# Editing a minibinder against the resolvase RecU

The binder covers a surface of exposed β-strands, loops and an adjoining helix on RecU, a Holliday junction resolvase from Malacoplasma penetrans. All structures and effects on binding described here come from computational prediction rather than measurement.

Target sequence: MMGFTNMNYFANKGMYIEELIEKSINYYLFNNICFIEKRYLPIKIIKRSGNVIEGKLLNKSYVDYAGLINGRYISFEAKQTENDKFMLSQIKEHQLNHLNLISRLNGISFLILHFYCEDKTFLIPYSQIENWITKQKIKSVDLNFLMKEKESKNVFILEVCFPGILNIYETVKQIIN

Starting binder: GILIGEMRVKLESDDDDDDDIVKLRLTDEQMKALEKIEEENGDDIELALAKSGDEAKLKIYVD

In silico complex, binder last:
């Protein structure tokens, strides 16, 4: 097998979870199942040099995705890692503050976290992230820890289902109920 | 605004020093397309960005 083919596969993993989420939310919208969108931030071009554009983001980033599932506002961030653990500090303070606000206002807020090495994707409710950070004083999570949390029903595994989309809708419904 | 274009571009560097500043690398074709849109629409253009790993999606709107 040629190395370029395999290298392209690994390089594309850097965008895997976000592309899969985007495919999934587009499917949901097209079929009137739920509304989830990726947020875009206004940007102004301030400098150009050759084929490089320097732009200034005009607003703070909240979290990447927001929507409505069965009448509940949802908000979430997607993260991925090539390592066997994920540092919780990779969730920026303003992102945590937004997820907290939505949770306090009776919305559903969470993190989608993908581990490349085992091709595992977790949906982690904000309340669990808060518990880890503030009560348990945990700084990182790995696959073994998350699998134990899944067995305790503190986190959920997202699966790719027909027609090739993440089962975000069905998983969030479990949280609502 | 009305969405008239979008493109997937490379993020050239992480913002170590400036949280609000991003650098986007466009291909020759993408740069040409952007310049054409700017020439046709002038100051009415608004841009929006979403980051995804080492890339970003750039959306182009006209008022």
């Amino acid at each position: 097998m040629m190395g370029f083919t395999n290298m392209n596969y690994f390089a594309n993993k850097g965008m895997y979870i976000e592309e899969l989420i985007e495919k999934s939310i587009n499917y949901y919208l097209f079929n009137n199942i739920c509304f989830i969108e990726k947020r875009y931030l206004p940007i102004k071009i301030i400098k150009r040099s050759g084929n490089v554009i320097e732009g200034k983001l005009l607003n703070k980033s909240y979290v990447d995705y927001a929507g409505l599932i069965n009448g509940r506002y949802i908000s979430f961030e997607a993260k991925q890692t090539e390592n066997d653990k994920f540092m919780l500090s990779q969730i920026k303070e303003h992102q945590l503050n937004h997820l907290n606000l939505i949770s306090r206002l009776n919305g559903i807020s969470f993190l989608i976290l993908h581990f490349y090495c085992e091709d595992k994707t977790f949906l982690i409710p904000y309340s669990q992230i808060e518990n880890w950070i503030t009560k348990q004083k945990i700084k990182s999570v790995d696959l073994n820890f998350l699998m134990k949390e899944k067995e305790s029903k503190n986190v959920f595994i997202l699966e790719v289902c027909f027609p090739g989309i993440l089962n975000i809708y069905e998983t969030v419904k479990q949280i609502i109920n | 605004g009305i969405l008239i274009g979008e493109m997937r571009v490379k993020l050239e560097s992480d913002d170590d020093d400036d949280d609000d500043i991003v650098k986007l690398r466009l291909t020759d074709e993408q740069m040409k397309a952007l310049e054409k849109i700017e020439e046709e629409n002038g100051d009415d253009i608004e841009l929006a960005l979403a980051k995804s790993g080492d890339e970003a999606k750039l959306k182009i709107y006209v008022d």

The 63-residue minibinder has four strands and a helix. Its strand 2 pairs backbone to backbone with target I53, G55 and L57, and its strand 3 with target L41 and I43. Each variant is made from, and compared with, the best design so far, called the parent sequence. Edited positions are always the binder's.

## 1. Positions 24, 47, 50 and 55

The edits are L to E at position 24, L to F at 47, A to P at 50 and E to K at 55. Binder L24 and L47 pair with target I53 and I43, A50 rests against target K38 and Y40, and E55 touches target M15.

The variant is predicted to bind much more weakly, and no reliable complex emerges. A new charge on one pairing strand or a proline in the other could disrupt the sheet, but neither is tested alone.

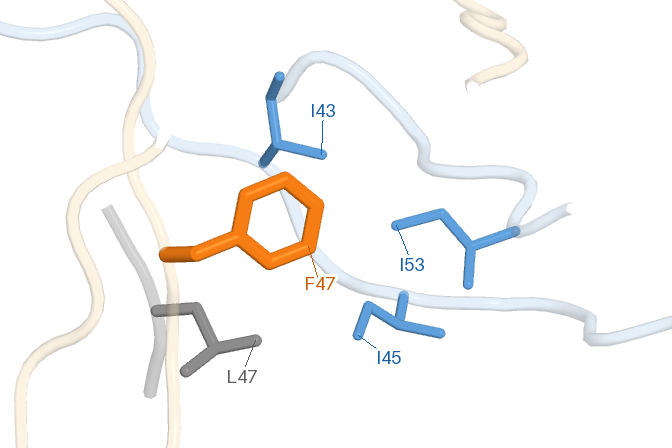
L to F at position 47 near target I43, I45 and I53, with the old side chain gray, the new one orange and target residues blue. Only one of the repeated predictions is pictured each time, with dashes for its possible hydrogen bonds; the text goes by what most predictions agree on, which may be fewer bonds.

## 2. Positions 23, 26, 47 and 52

This variant carries K to R at position 23, L to Y at 26, L to V at 47 and S to Y at 52. The old side chains touch target E54, I53, I45 and E18, respectively.

It is a far poorer predicted binder, with no trustworthy placement on the target. Reshaping two leucines that meet target isoleucines may spoil the hydrophobic fit.

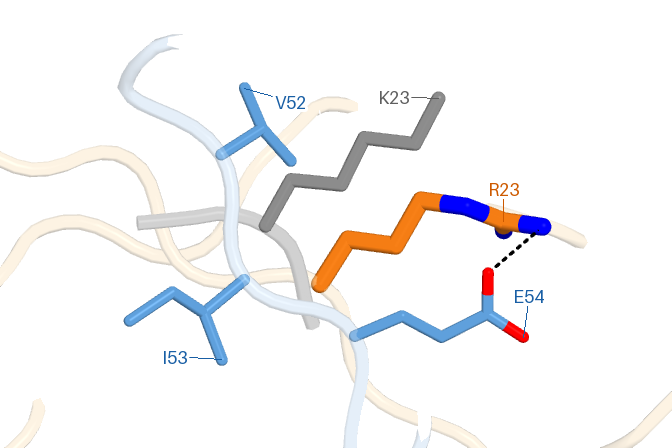
K to R at position 23, beside target V52, I53 and E54.

## 3. Positions 25, 50, 52 and 57

Here the edits are R to V at position 25, A to N at 50, S to P at 52 and K to S at 57. Binder R25 only grazes the target, A50 meets target K38 and Y40, and S52 meets target E18. Binder K57 lies against target Y40 and forms a salt bridge with target E22.

Predicted binding is weaker. Binder N50 and P52 keep the old contacts, with P52 adding target M15, while S57 has no steady partner. Lost coverage of target Y40 or a proline-distorted strand may be responsible.

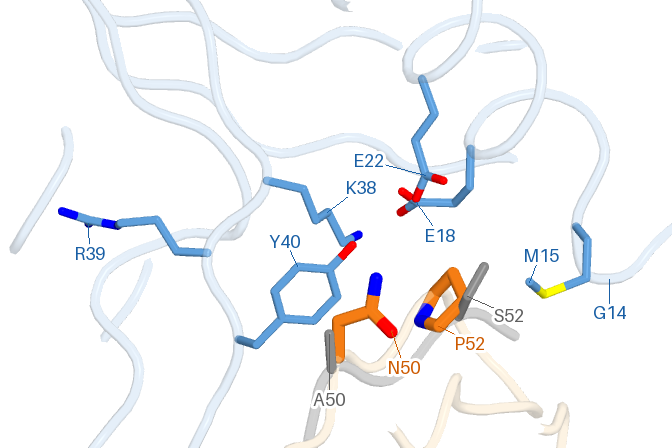
A to N at position 50 and S to P at 52, near target M15, E18, K38 and Y40.

## 4. Positions 34 and 49

Two leucines shrink, L to A at position 34 and L to V at 49. The first skims target I45 and I53, and the second pairs with target L41 and touches target I43.

The variant is predicted to bind about as tightly as the parent sequence. Binder A34 withdraws from the target, but V49 retains both interactions, suggesting that a smaller strand-favoring side chain suffices there.

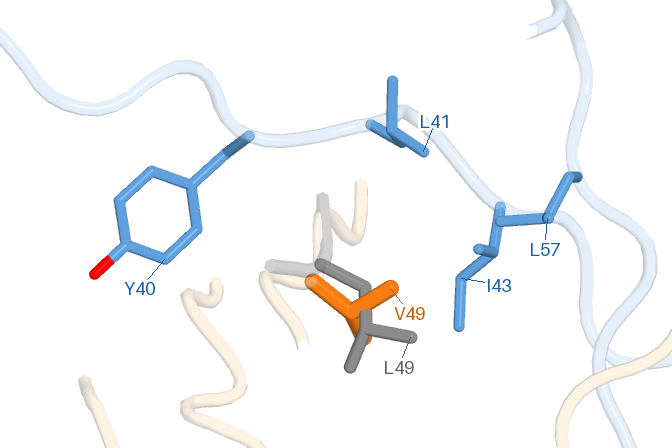
L to V at position 49, among target Y40, L41, I43 and L57.

## 5. Positions 12 and 23

The edits are E to L at position 12 and K to R at 23, where the old residues touch target V52 and E54, respectively.

Predicted binding is essentially unchanged. Both new residues keep the same partners, and binder L24 gains side-chain contact with target I53. Leucine is a natural neighbor for valine, yet it brings no evident benefit here.

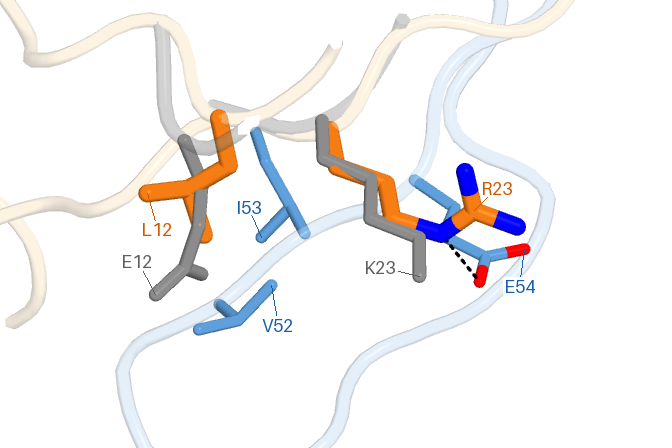
K to R at position 23 and E to L at 12, near target V52, I53 and E54.

## 6. Positions 24, 48, 49 and 51

This variant combines L to N at position 24, A to D at 48, L to I at 49 and K to W at 51. Binder L24 and L49 pair with target I53 and L41. Binder A48 brushes target residues 40 to 43, and K51 brushes target E18 and K38.

The result is a much poorer predicted binder whose position on the target is uncertain. Asparagine and aspartate favor strands only weakly, so they may destabilize both pairing edges.

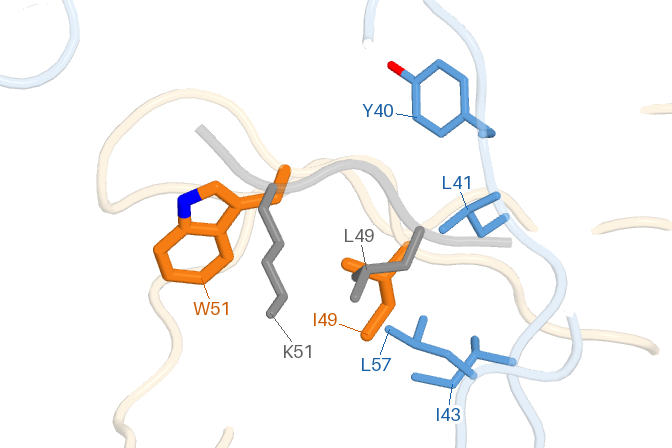
L to I at position 49 and K to W at 51, overlaid on the parent's pose with target Y40, L41, I43 and L57.

## 7. Positions 23 and 25

Strand 2 receives K to Q at position 23 and R to Q at 25. The lysine lies against target E54, and the arginine makes glancing contact with target N51 and V52.

The variant is neither a better nor a poorer predicted binder. Binder Q23 still meets target E54, and Q25 hydrogen bonds to the backbone of target N51. Neither positive charge appears essential.

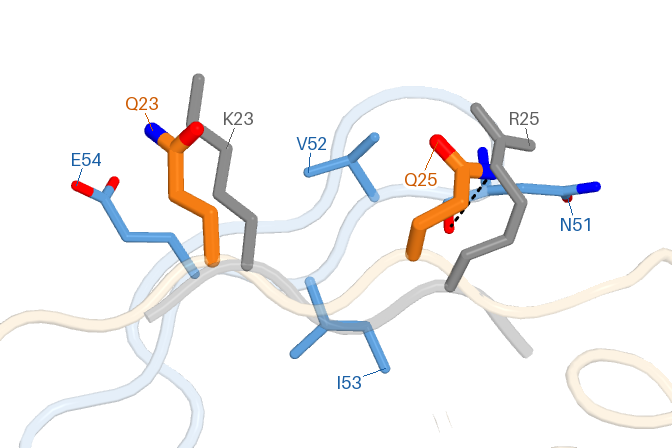
K to Q at position 23 and R to Q at 25, along target N51, V52, I53 and E54.

## 8. Positions 12 and 59

E to L at position 12 is now paired with K to A at 59. The original residues touch target V52 and Y40, respectively.

Little changes in predicted binding. Both contacts persist, and binder E6 gains a hydrogen bond to target Y40, while binder I21 shifts from target K56 to I46. A long side chain at 59 seems dispensable in this setting.

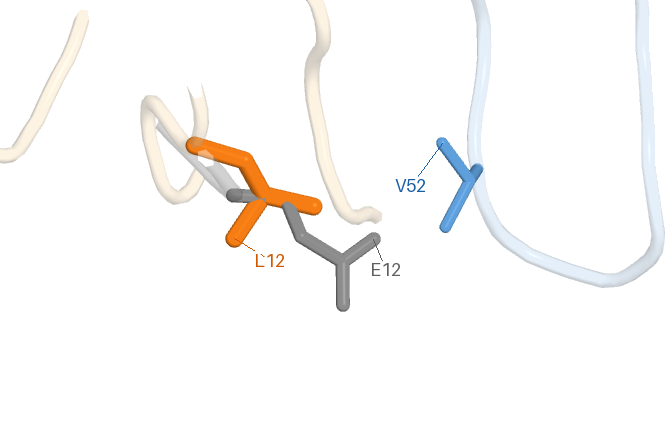
E to L at position 12, next to target V52.

## 9. Positions 28 and 31

The helix receives D to L at position 28 and M to F at 31. Binder D28 hydrogen bonds to target N51, and M31 rests against target I53.

Predicted binding stays level with the parent sequence. Both new side chains only skim the target, and binder L26 also loses a hydrogen bond to target N51. These helix contacts therefore seem peripheral.

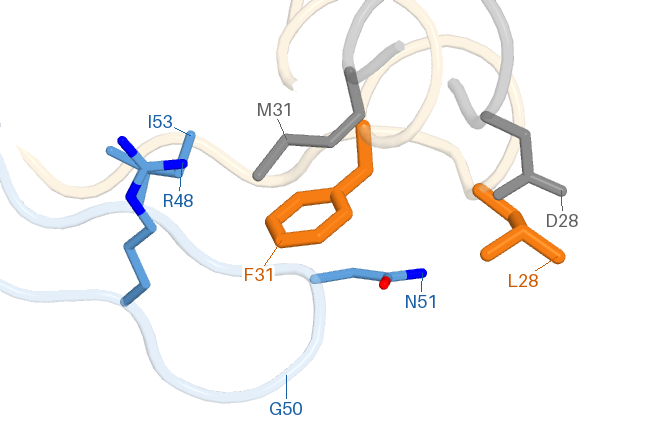
M to F at position 31 and D to L at 28, near target R48, G50, N51 and I53.

## 10. Positions 20, 21, 23 and 51

The edits are D to A at position 20, I to V at 21, K to A at 23 and K to D at 51. Binder D20 pairs with target L57, I21 and K23 touch target K56 and E54, and K51 grazes target E18 and K38.

This variant is predicted to bind more weakly. The backbone pairing survives and binder V21 moves to target I46, but A23 hardly reaches the target and D51 has no steady contact. Thinner coverage along strand 2, or a new negative charge near target E18, could explain the decline.

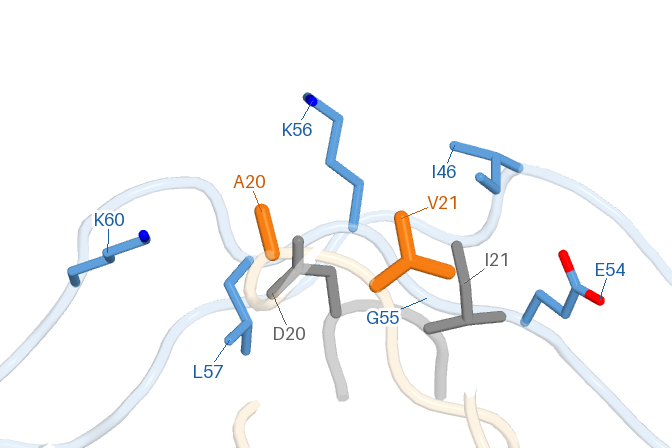
I to V at position 21 and D to A at 20, near target I46, K56 and L57.

## 11. Positions 21, 49, 51 and 57

This variant has I to R at position 21, L to Q at 49, K to G at 51 and K to Y at 57. Binder I21 touches target K56, L49 meets target L41 and I43, K51 is marginal, and K57 engages target E22 and Y40.

It is a poorer predicted binder. Binder R21 gains a salt bridge with target E54, Q49 keeps its contacts, and Y57 turns toward target M15 and E19. However, the binder's contacts from position 57 to target Y40 and from A50 to target K38 disappear. A flexible glycine and a polar residue against target I43 may also loosen strand 3.

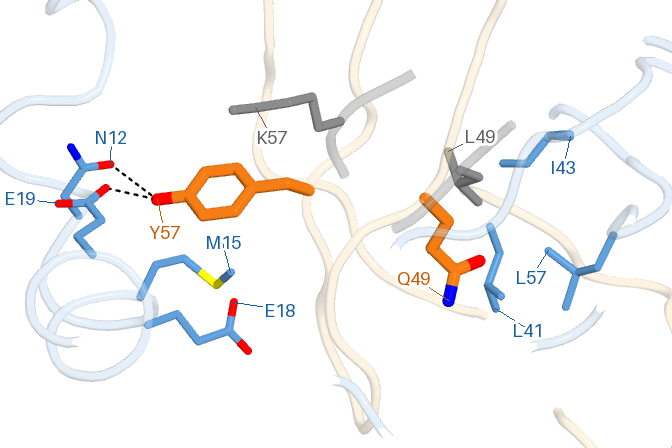
L to Q at position 49 and K to Y at 57, near target M15, E19, L41 and I43.

## 12. Positions 12 and 49

The edits are E to S at position 12, which touches target V52, and L to Y at 49, which meets target L41 and I43.

No clear change in binding is predicted. Binder S12 loses its contact, while Y49 keeps the pairing and lies against both target side chains. Position 49 apparently has room for an aromatic ring.

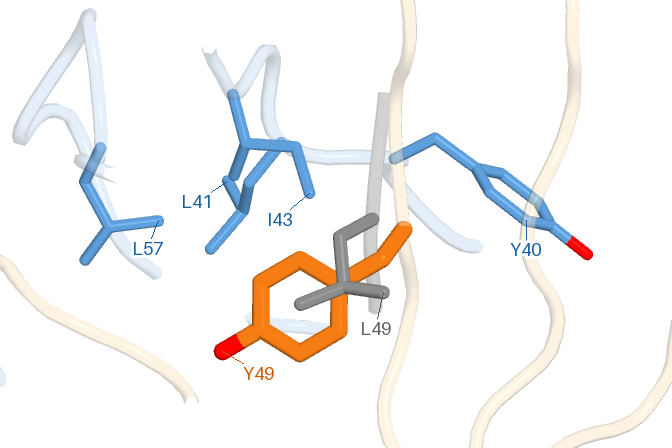
L to Y at position 49, among target Y40, L41, I43 and L57.

## 13. Positions 49, 52, 57 and 59

This variant combines L to V at position 49, S to F at 52, K to D at 57 and K to R at 59. Binder L49 meets target L41 and I43, and S52 touches target E18. Both lysines lie against target Y40, with K57 also bridging to target E22.

It is predicted to bind more tightly and becomes the parent sequence. Binder F52 spreads across target Y16, E18, E19, E22 and K38, where its ring can cover the nonpolar stems of charged side chains. Binder D57 and E6 hydrogen bond to target Y40, while V49 and R59 keep the old contacts. The broader coverage and hydrogen bonds plausibly outweigh the lost salt bridge, though no single edit can be credited.

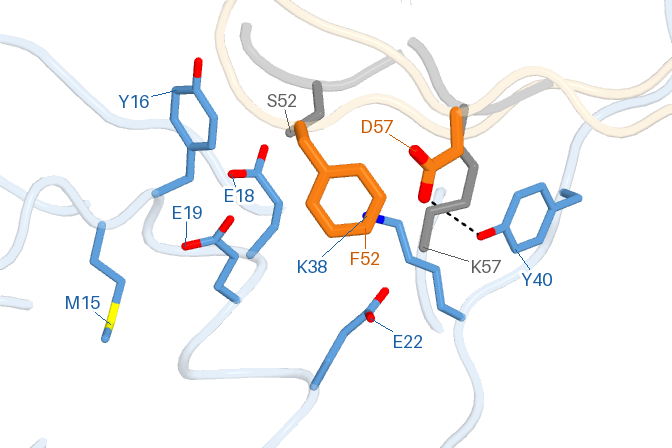
S to F at position 52 and K to D at 57, near target Y16, E18, E19, E22, K38 and Y40.

## 14. Positions 55 and 59

The edits are E to R at position 55 and R to A at 59, whose current residues touch target Y16 and Y40, respectively.

Weaker binding is predicted. Both contacts remain, and binder R55 adds salt bridges with target E18 and E19, but binder F52 loses target E19 and E22. Like charges also approach, binder R8 near target K38 and binder D57 near target E22. The arginine may compete with the phenylalanine for the helix surface.

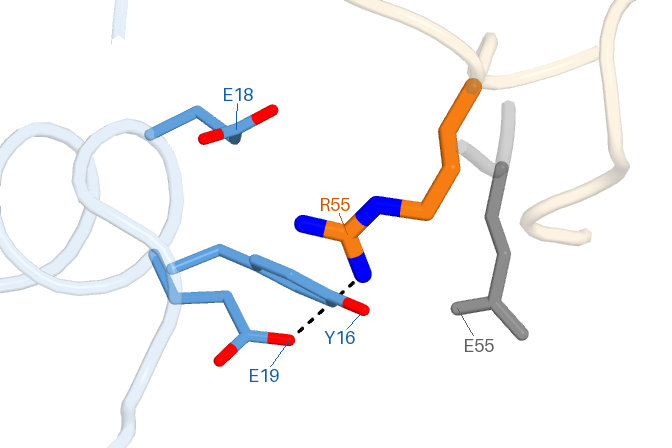
E to R at position 55, facing target Y16, E18 and E19.

## 15. Positions 35, 47, 52 and 59

Here the edits are E to Y at position 35, L to K at 47, F to M at 52 and R to H at 59. Binder E35 grazes target R48, L47 lies against target I43 and I45, F52 covers the target helix, and R59 touches target Y40.

The variant is predicted to bind far more weakly and yields no dependable pose. A lysine is poorly suited to the isoleucine patch, and losing the ring at 52 may add to the cost.

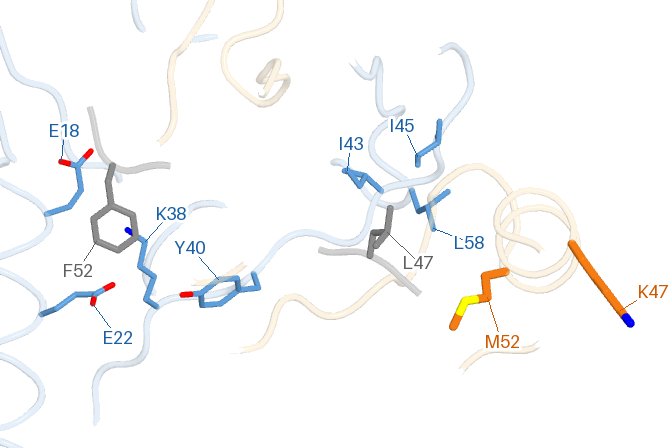
F to M at position 52 and L to K at 47, overlaid on the parent's pose with target E18, E22, I43 and I45.

## 16. Positions 12 and 20

E to L at position 12 is combined with D to G at 20. Binder E12 touches target V52, and D20 pairs with target L57 and touches target K60.

This is a better predicted binder, and it becomes the parent sequence. Binder L12 still meets target V52, and G20 keeps the pairing but not the K60 contact. Binder D15 and D19 gain backbone-mediated hydrogen bonds to target K92 and K56. Since L12 gave no evident gain in variants 5 and 8, glycine may be letting the acidic loop settle, although it is not tested alone.

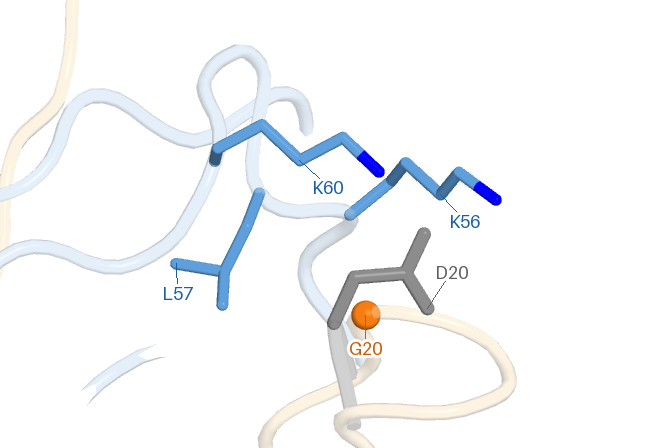
D to G at position 20, near target K56, L57 and K60.

## 17. Positions 22 and 25

The edits are V to W at position 22 and R to N at 25. Binder V22 pairs with target G55 and touches target L57, while R25 skims target N51 and V52.

Predicted binding is about the same, so the parent sequence is retained. Binder W22 keeps the pairing and reaches target L41, and N25 meets target V52. Lost hydrogen bonds to target Y40 and K92 may offset these gains.

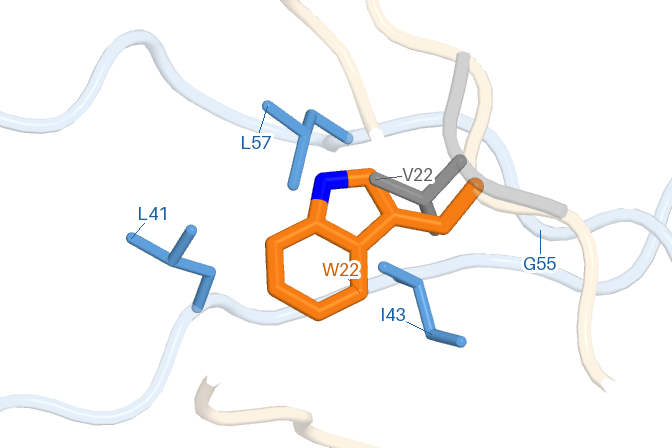
V to W at position 22, among target L41, I43, G55 and L57.

## The final design

The best design is variant 16, a far better predicted binder than the start, with a confidently modelled interface. It carries L12, G20, V49, F52, D57 and R59.

Final binder: GILIGEMRVKLLSDDDDDDGIVKLRLTDEQMKALEKIEEENGDDIELAVAKFGDEADLRIYVD

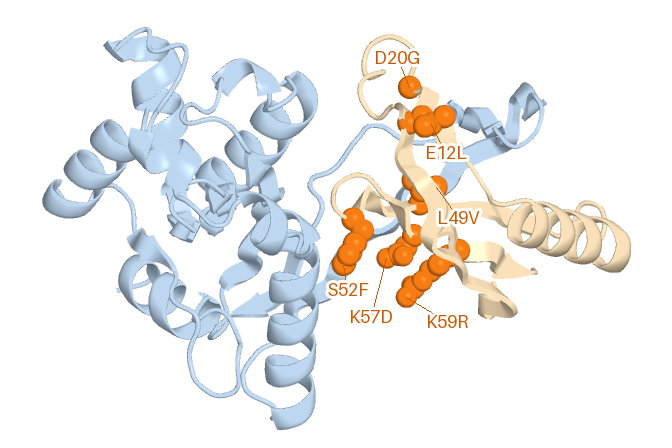
The final complex, with the target pale blue, the binder pale orange and side chains that differ from the start as orange spheres.

## What the target wants from a binder

The predictions favor a binder that pairs with two target strand edges, through binder positions 20, 22 and 24 on one side and 47 and 49 on the other. Leucines at 24, 26 and 47 suit the hydrophobic surface of target I43, I45 and I53. Every variant replacing one of them loses its predicted pose, though always alongside other edits. Positions 22 and 49 accept both valine and an aromatic residue.

The predicted gains come with phenylalanine at 52 against the target helix, aspartate at 57 beside target Y40, and glycine at 20 in the acidic loop, each as part of a combination. In the final model, binder D57 forms a salt bridge with target K38 but remains close to the like charge of target E22. Binder positions 12, 23, 25, 28 and 31 are more permissive.

The predictions argue against proline, glycine or aspartate in strand 3, polar replacements for the leucines at 24 and 47, and salt bridges gained at the expense of the phenylalanine's contacts.